Substitutions in a nanobody against a STAS/SEC14 domain-containing protein

The target was a STAS/SEC14 domain-containing protein from Bacteroidota.

Target sequence: MKMYQNDHVVVAVEYHAHLLQQVWQGLPSSENYREASLVSLQLAEKHHLSRWLIDQQQLRQFNPMDLQWFTQQWLPEAIYRLPARVRIAVVLTDLNQFNKLGSDLVLRAAFDMNPAIASRYFLDTASARAWLSTPHPSP

Starting nanobody, numbered sequentially rather than by an antibody scheme: QLQLVESGGGLVQAGGSLRLSCTASGSVYLMGWFRQGPGKEREFVAYISVSSGFTYYADSVKGRFTISRDNAKNTLYLQMNSLKSEDTAVYYCAAQPRNSRNSDDVWGKGTRVTVSS

In silico complex, binder last:
């Protein structure tokens, strides 16, 4: 069910799967990026969403200052407010290495704050959904 | 379309220095260096944001490598000091084009760096 949209992202929730999905495109402004991130946090807290599917296949790039905001402002709040065991699947192509760099930095910061977070990269949404549906992360 | 041409690779002794260059044919948002060592996956080295000047380095090169850019020449540099054998790799320049409808990164063909002990 689509819960939020702007010119650069659609945020959807699948309640019974405890899944939040973001589908990104283009080059988001700081306002669009940060608003979508805050809305996603509110939805995930309200509905106990522990499975995140972040589709970046059509994302051009993000502002590095927004990445810094995310790791310094958004992540500490998310770690405090969300379930301890979270799975994060990131979907991107081989040709999106700068997008992967951004996700690496965020996921690394998240893991440093909460080692119970599991994350993984995929080339397509089907593989990402299959992994998110497994009963528990491998040690 | 945007093209990237690297140069400056070569053979160098451990502890030595080398400077890589990459010239872009058009406007970019970001430029950076990645590398692929023998039998390893490609890994990030450093990038610079053209608009903000923000730089970022992989932990393995922080303090030893410096990324910089000459805006007039549209050229990216990587100054590599205190080289180690584990720095041996093909180094790739990469950029995100400013004026492209395509979201894909653009890559150079790479330049080989070999660090001998």
């Amino acid at each position: 069910m689509k819960m939020y949209q702007n010119d650069h992202v659609v945020v959807a929730v699948e309640y019974h799967a405890h899944l939040l999905q973001q589908v990104w495109q283009g080059l988001p402004s700081s306002e669009n990026y940060r608003e979508a991130s805050l809305v996603s946090l509110q939805l995930a807290e309200k509905h106990h969403l522990s499975r995140w599917l972040i589709d970046q296949q059509q994302l051009r790039q993000f502002n590095p200052m927004d990445l810094q905001w995310f790791t310094q402002q958004w992540l500490p709040e998310a770690i405090y407010r969300l379930p301890a065991r979270v799975r994060i699947a990131v979907v991107l192509t081989d040709l999106n290495q700068f997008n992967k760099l951004g996700s690496d930095l965020v996921l690394r910061a998240a893991f440093d704050m909460n080692p119970a977070i599991a994350s993984r990269y995929f080339l397509d949404t089907a593989s990402a959904r299959a992994w998110l549906s497994t009963p528990h992360p491998s040690p | 379309q945007l093209q990237l041409v690297e140069s400056g690779g070569g053979l160098v002794q451990a502890g030595g220095s080398l400077r890589l260059s990459c010239t872009a044919s058009g406007s970019v948002y970001l430029m950076g260096w990645f590398r692929q060592g023998p039998g390893k996956e490609r890994e990030f080295v450093a990038y610079i944001s053209v608009s903000s000047g923000f730089t970022y380095y992989a932990d393995s090169v922080k303090g030893r490598f410096t990324i910089s850019r000459d805006n007039a020449k549209n050229t990216l540099y990587l100054q590599m000091n205190s080289l180690k054998s584990e720095d041996t790799a093909v180094y790739y320049c990469a950029a995100q084009p400013r004026n492209s409808r395509n979201s894909d990164d653009v890559w150079g063909k790479g330049t080989r760096v070999t660090v001998s002990s």

All structures and binding outcomes here were computer predictions, with nothing measured.

The L30H variant was predicted to bind more strongly than the starting design. In the binder's first CDR loop, leucine had touched only target F98. Histidine kept that contact, reached target F62 and P64, and hydrogen bonded to the F62 backbone. Binder Y47, S49 and Y56 also gained contacts, while F54 and D105 lost some. A ring that could both pack and hydrogen bond probably suited this mix of nonpolar side chains and exposed backbone. This variant became the current lead.

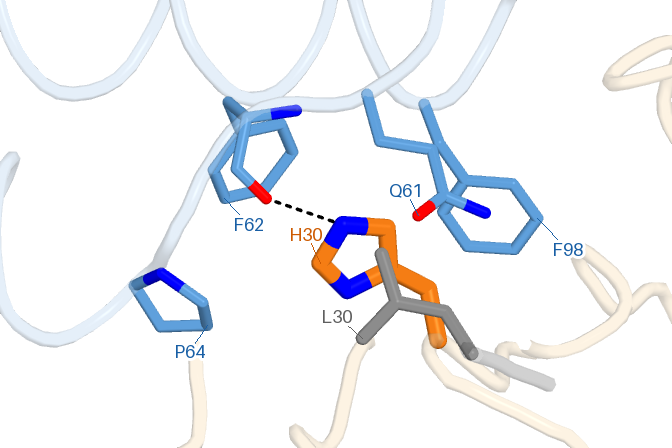
Binder L30H, with the old side chain in gray, the new one in orange, and target Q61, F62, P64 and F98 in blue. The close-ups each come from a single predicted structure, whose polar contacts are dashed; the text counts only contacts that most of the models share.

With S103G applied to the current lead, predicted binding stayed about flat. This CDR3 serine had rested against target R60, whereas glycine only grazed target R60, L95 and N96. The serine's contact apparently contributed little, and the substitution was not kept.

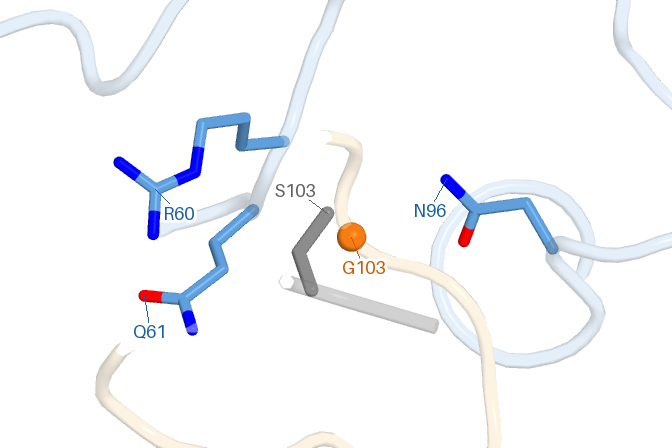
Binder S103G beside target R60, Q61 and N96.

Y29F left computed binding much as it was. The binder's tyrosine had lain against target Q61 and P64, and phenylalanine retained only Q61. Neither the hydroxyl nor the extra reach seemed important, and the current lead kept Y29.

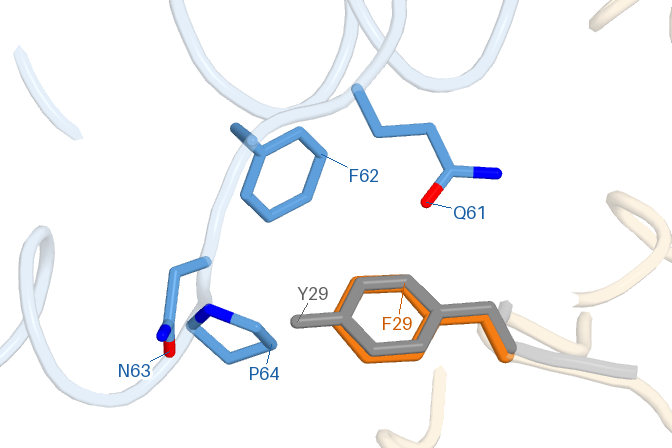
Binder Y29F with target Q61, F62, N63 and P64.

The binder with D104W was expected to bind far less avidly than the current lead. The CDR3 aspartate had only skimmed target L95 and N96, yet with tryptophan the complex could not be modelled reliably. The bulky ring may have disturbed the loop, but no trustworthy contacts were available to confirm that. D104 stayed.

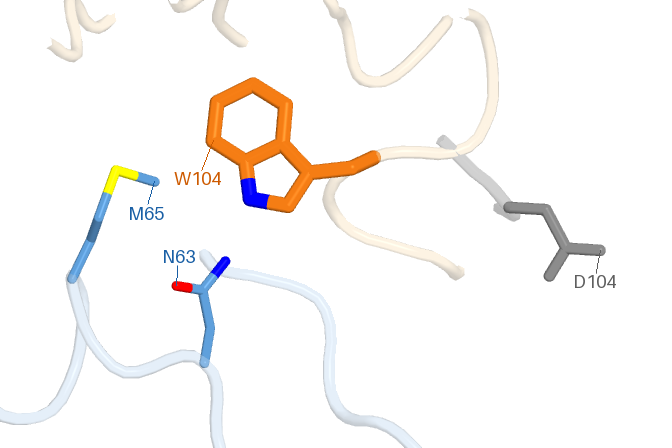
Binder D104W near target N63 and M65, with the earlier binder overlaid on the new pose.

The D105Q variant was predicted to bind more strongly. Aspartate, late in CDR3, had hydrogen bonded to the backbone of target Q97 and touched F98. Glutamine bonded instead to the backbone of target N96 and F98 and lay against Q97 and F98. Binder Q96 also gained contact with target F98, although binder F34 and W107 let go of target Q97. A neutral side chain plausibly suited this backbone better than a charged one. The current lead became L30H+D105Q.

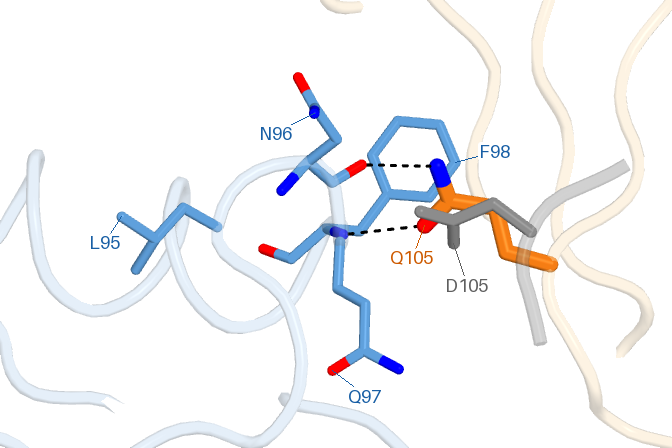
Binder D105Q alongside target L95, N96, Q97 and F98.

When H30L was applied, predicted binding fell sharply. Restoring leucine removed the ring that had bonded to the target F62 backbone and touched F62, P64 and F98, and no dependable binding arrangement emerged. This supported the idea that histidine helped anchor the binder, and H30 was retained.

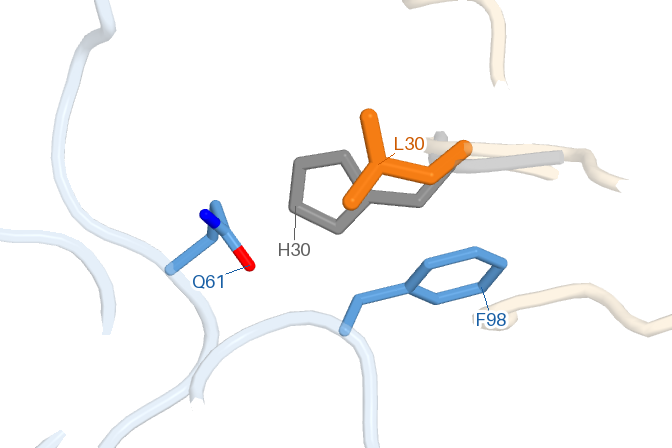
Binder H30L near target Q61 and F98, with the earlier binder overlaid on the new pose.

S49N greatly strengthened computed binding. Both serine and asparagine at this position by CDR2 sat against target P64, so the residue's own contacts did not explain the gain. Around it, binder S52 met target M65 and binder F54 regained P64, while binder H30 lost P64. Asparagine may have settled CDR2 more snugly against that target helix. The current lead became L30H+S49N+D105Q.

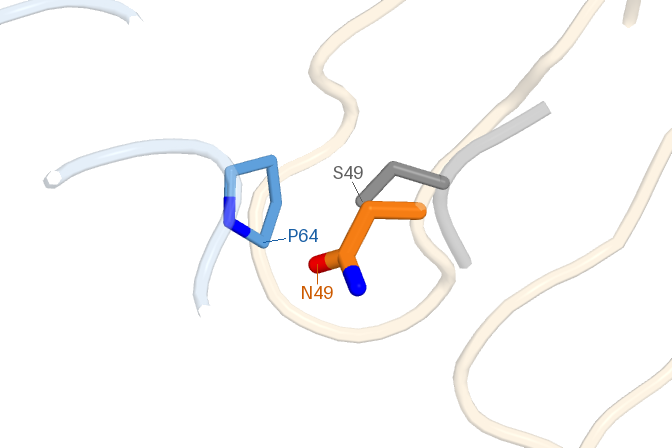
Binder S49N next to target P64.

The binder with H30I was expected to bind far less avidly than the current lead. Isoleucine touched target Q61 and F98 but lacked histidine's packing and hydrogen bond at F62. The binder shifted, picking up contacts with target L27 and R60 while its Y47, N49 and S52 came away from target F62, P64 and M65, respectively. Nonpolar bulk alone seemed unable to hold the alignment, so H30 stayed.

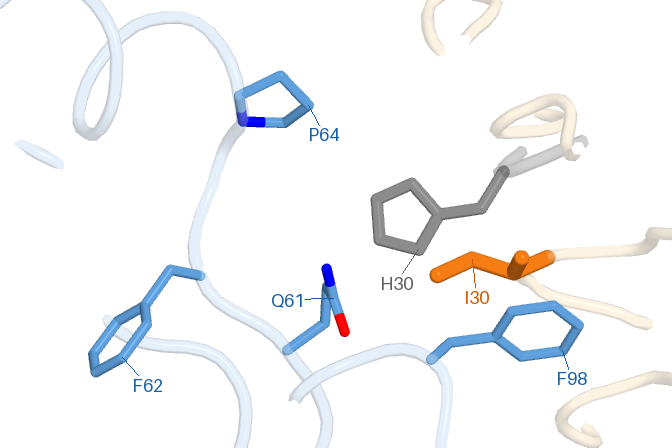
Binder H30I among target Q61, F62, P64 and F98.

The H30T variant was predicted to bind much less strongly. Where histidine had engaged target F62 and F98, threonine yielded no reliable placement of the binder. Threonine can hydrogen bond, so polarity alone was apparently insufficient, and histidine's reach or flat shape probably mattered too. The substitution was dropped.

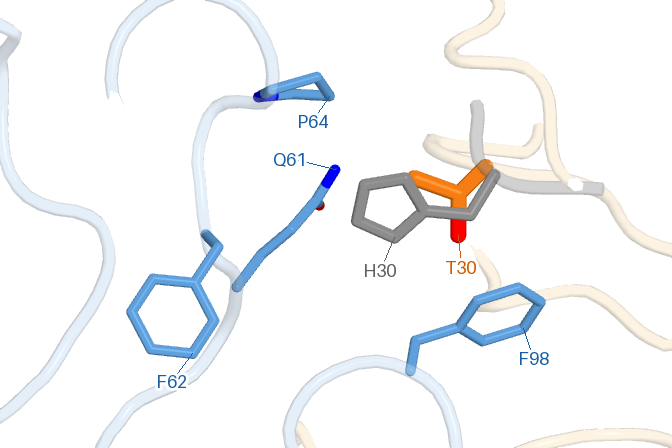
Binder H30T with target Q61, F62, P64 and F98.

With Q96N applied, modelled binding went down steeply. Near the start of the binder's CDR3, glutamine had hydrogen bonded to the target R60 backbone while touching Q61 and F98. Asparagine kept only F98, and binder N99 lost its contact with target L27 and its backbone hydrogen bond to Q61. The same amide on a chain one carbon shorter probably could not span the gap. Q96 remained.

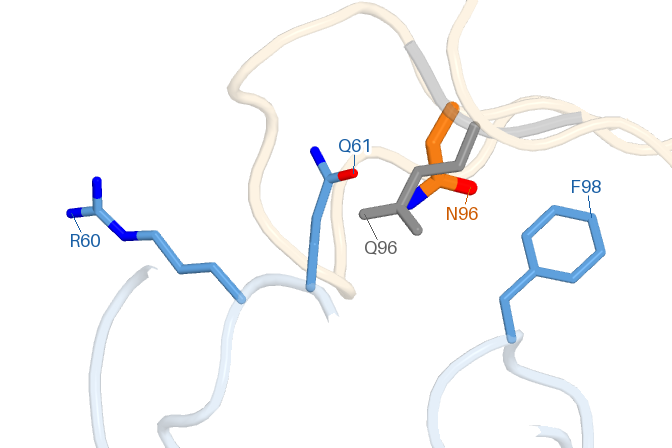
Binder Q96N beside target R60, Q61 and F98.

F54Y weakened predicted binding. The CDR2 phenylalanine had nestled among target P64, M65, Q68 and L105, whereas tyrosine reached only P64 and Q68. Binder N99 also lost its bond to target Q61, though binder Q105 gained packing against target N96. The added hydroxyl was likely a poor match for this largely nonpolar patch, and F54 was kept.

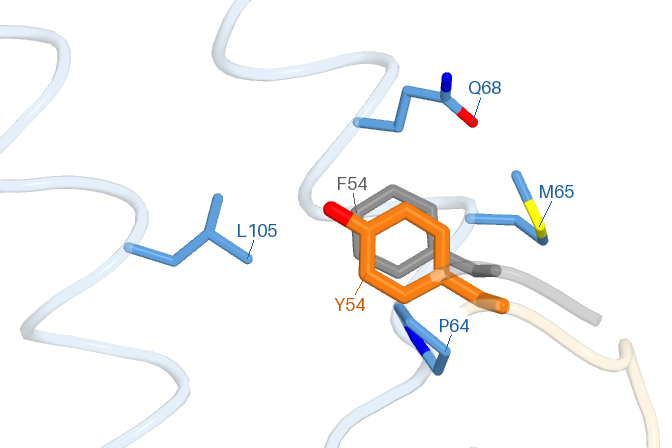
Binder F54Y with target P64, M65, Q68 and L105.

The binder with N102S was expected to bind less avidly than the current lead. This CDR3 asparagine had paired backbone to backbone with target R60, touched target Q97 and N99, and hydrogen bonded to Q97 and the N99 backbone. Serine merely brushed R60, and the binder's own N99 lost its links to target L27 and Q61. A new hydrogen bond from binder S103 to target N96 apparently could not replace the bridge between separate target segments. N102 stayed.

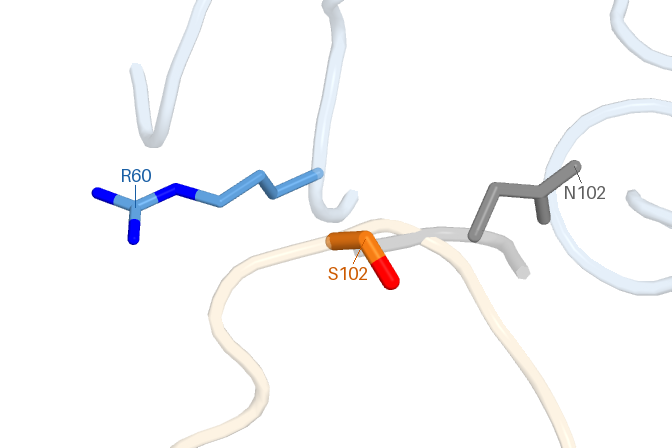
Binder N102S near target R60, with the earlier binder overlaid on the new pose.

The Q105T variant was predicted to bind about as strongly as the current lead. Threonine still lay against target Q97 and F98, and it exchanged glutamine's hydrogen bonds to the N96 and F98 backbone for bonds to the backbone of L95 and Q97. Elsewhere, CDR3 both gained and lost contacts around target R60 and Q61. The exchanges seemed to balance out, and Q105 was retained.

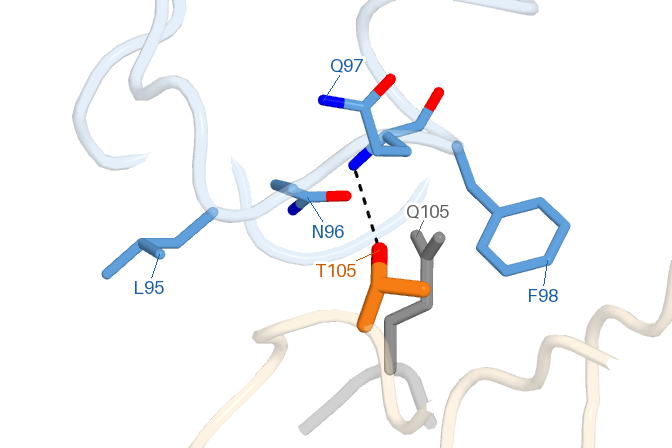
Binder Q105T alongside target L95, N96, Q97 and F98.

When Q105V was applied, computed binding dropped a long way. Valine's side chain could not reproduce glutamine's bonds to the target N96 and F98 backbone, and the resulting complex was too uncertain to interpret. Since the similarly shaped threonine was tolerated, the missing polar group was the likely cause. Valine was not carried forward.

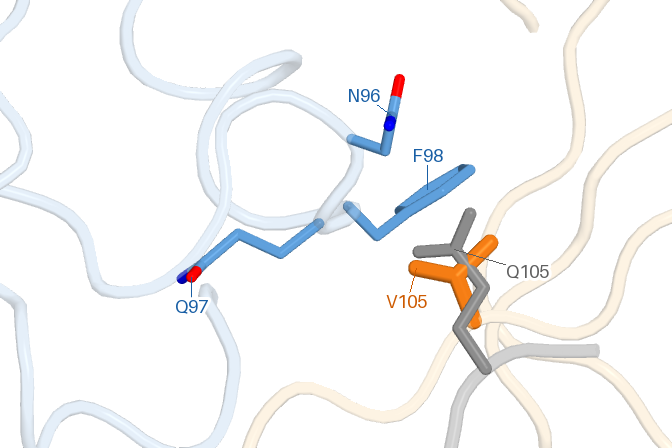
Binder Q105V with target N96, Q97 and F98.

S100T weakened modelled binding. The CDR3 serine had made only glancing contact with target R60 and Q61, and threonine just grazed R60. Such faint contacts did not explain the loss, although the added branch might have strained the loop. The current lead kept S100.

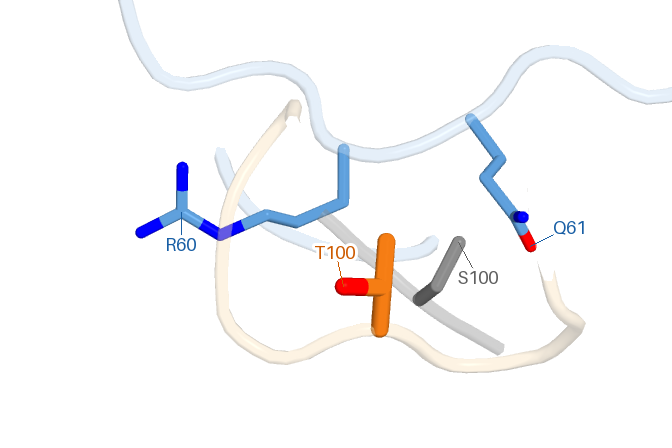
Binder S100T beside target R60 and Q61.

The binder with S52R was expected to bind far less avidly than the current lead. Both residues at this CDR2 position touched target M65, and the only contact lost was between binder Q105 and target Q97. That hardly accounted for so large a drop, but a long, charged side chain may have sat poorly beside methionine. S52 stayed.

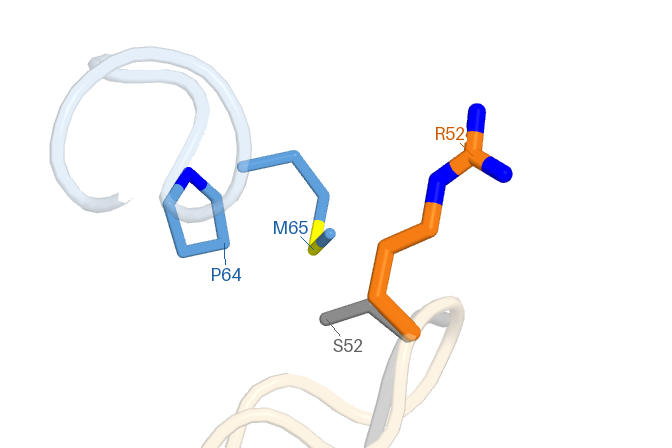
Binder S52R next to target P64 and M65.

The best design overall was L30H+S49N+D105Q, which had a confidently modelled interface and was predicted to bind far more strongly than the starting nanobody.

Final sequence: QLQLVESGGGLVQAGGSLRLSCTASGSVYHMGWFRQGPGKEREFVAYINVSSGFTYYADSVKGRFTISRDNAKNTLYLQMNSLKSEDTAVYYCAAQPRNSRNSDQVWGKGTRVTVSS

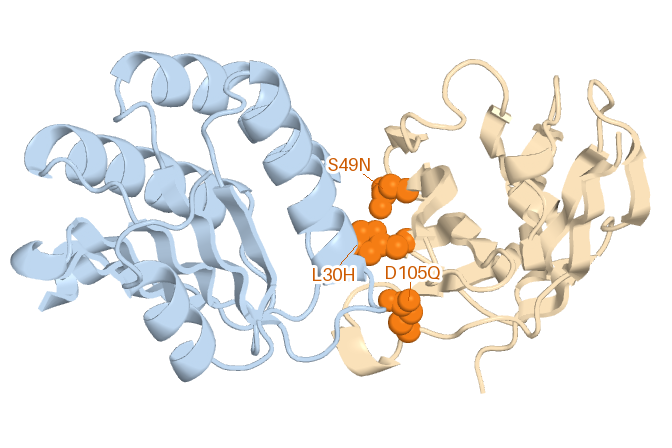
The whole final complex, with the target in pale blue, the binder in pale orange, and the side chains of L30H+S49N+D105Q as orange spheres.

Taken together, the predictions favored a binder that hydrogen bonded to exposed target backbone, from R60 to F62 and from N96 to N99, while surrounding target F98. On the binder, that meant histidine at 30, the full reach of glutamine at 96, asparagine at 102, and a neutral polar residue, glutamine or threonine, at 105.

Against the target helix bearing P64, M65 and Q68, they favored binder asparagine at 49, a small serine at 52 and phenylalanine at 54. Binder F44, Y47 and Y56 covered the patch formed by target L101 and L105, and binder D59 formed a salt bridge with target R108, although none of these was varied.

Phenylalanine at binder position 29 and glycine at 103 were tolerated without predicted benefit. The substitutions to avoid were aliphatic residues or threonine at 30, shorter side chains at 96 or 102, valine at 105, tyrosine at 54 and arginine at 52. Tryptophan at 104 and threonine at 100 also fared poorly, so the predictions favored leaving even these lightly contacting positions free of extra bulk.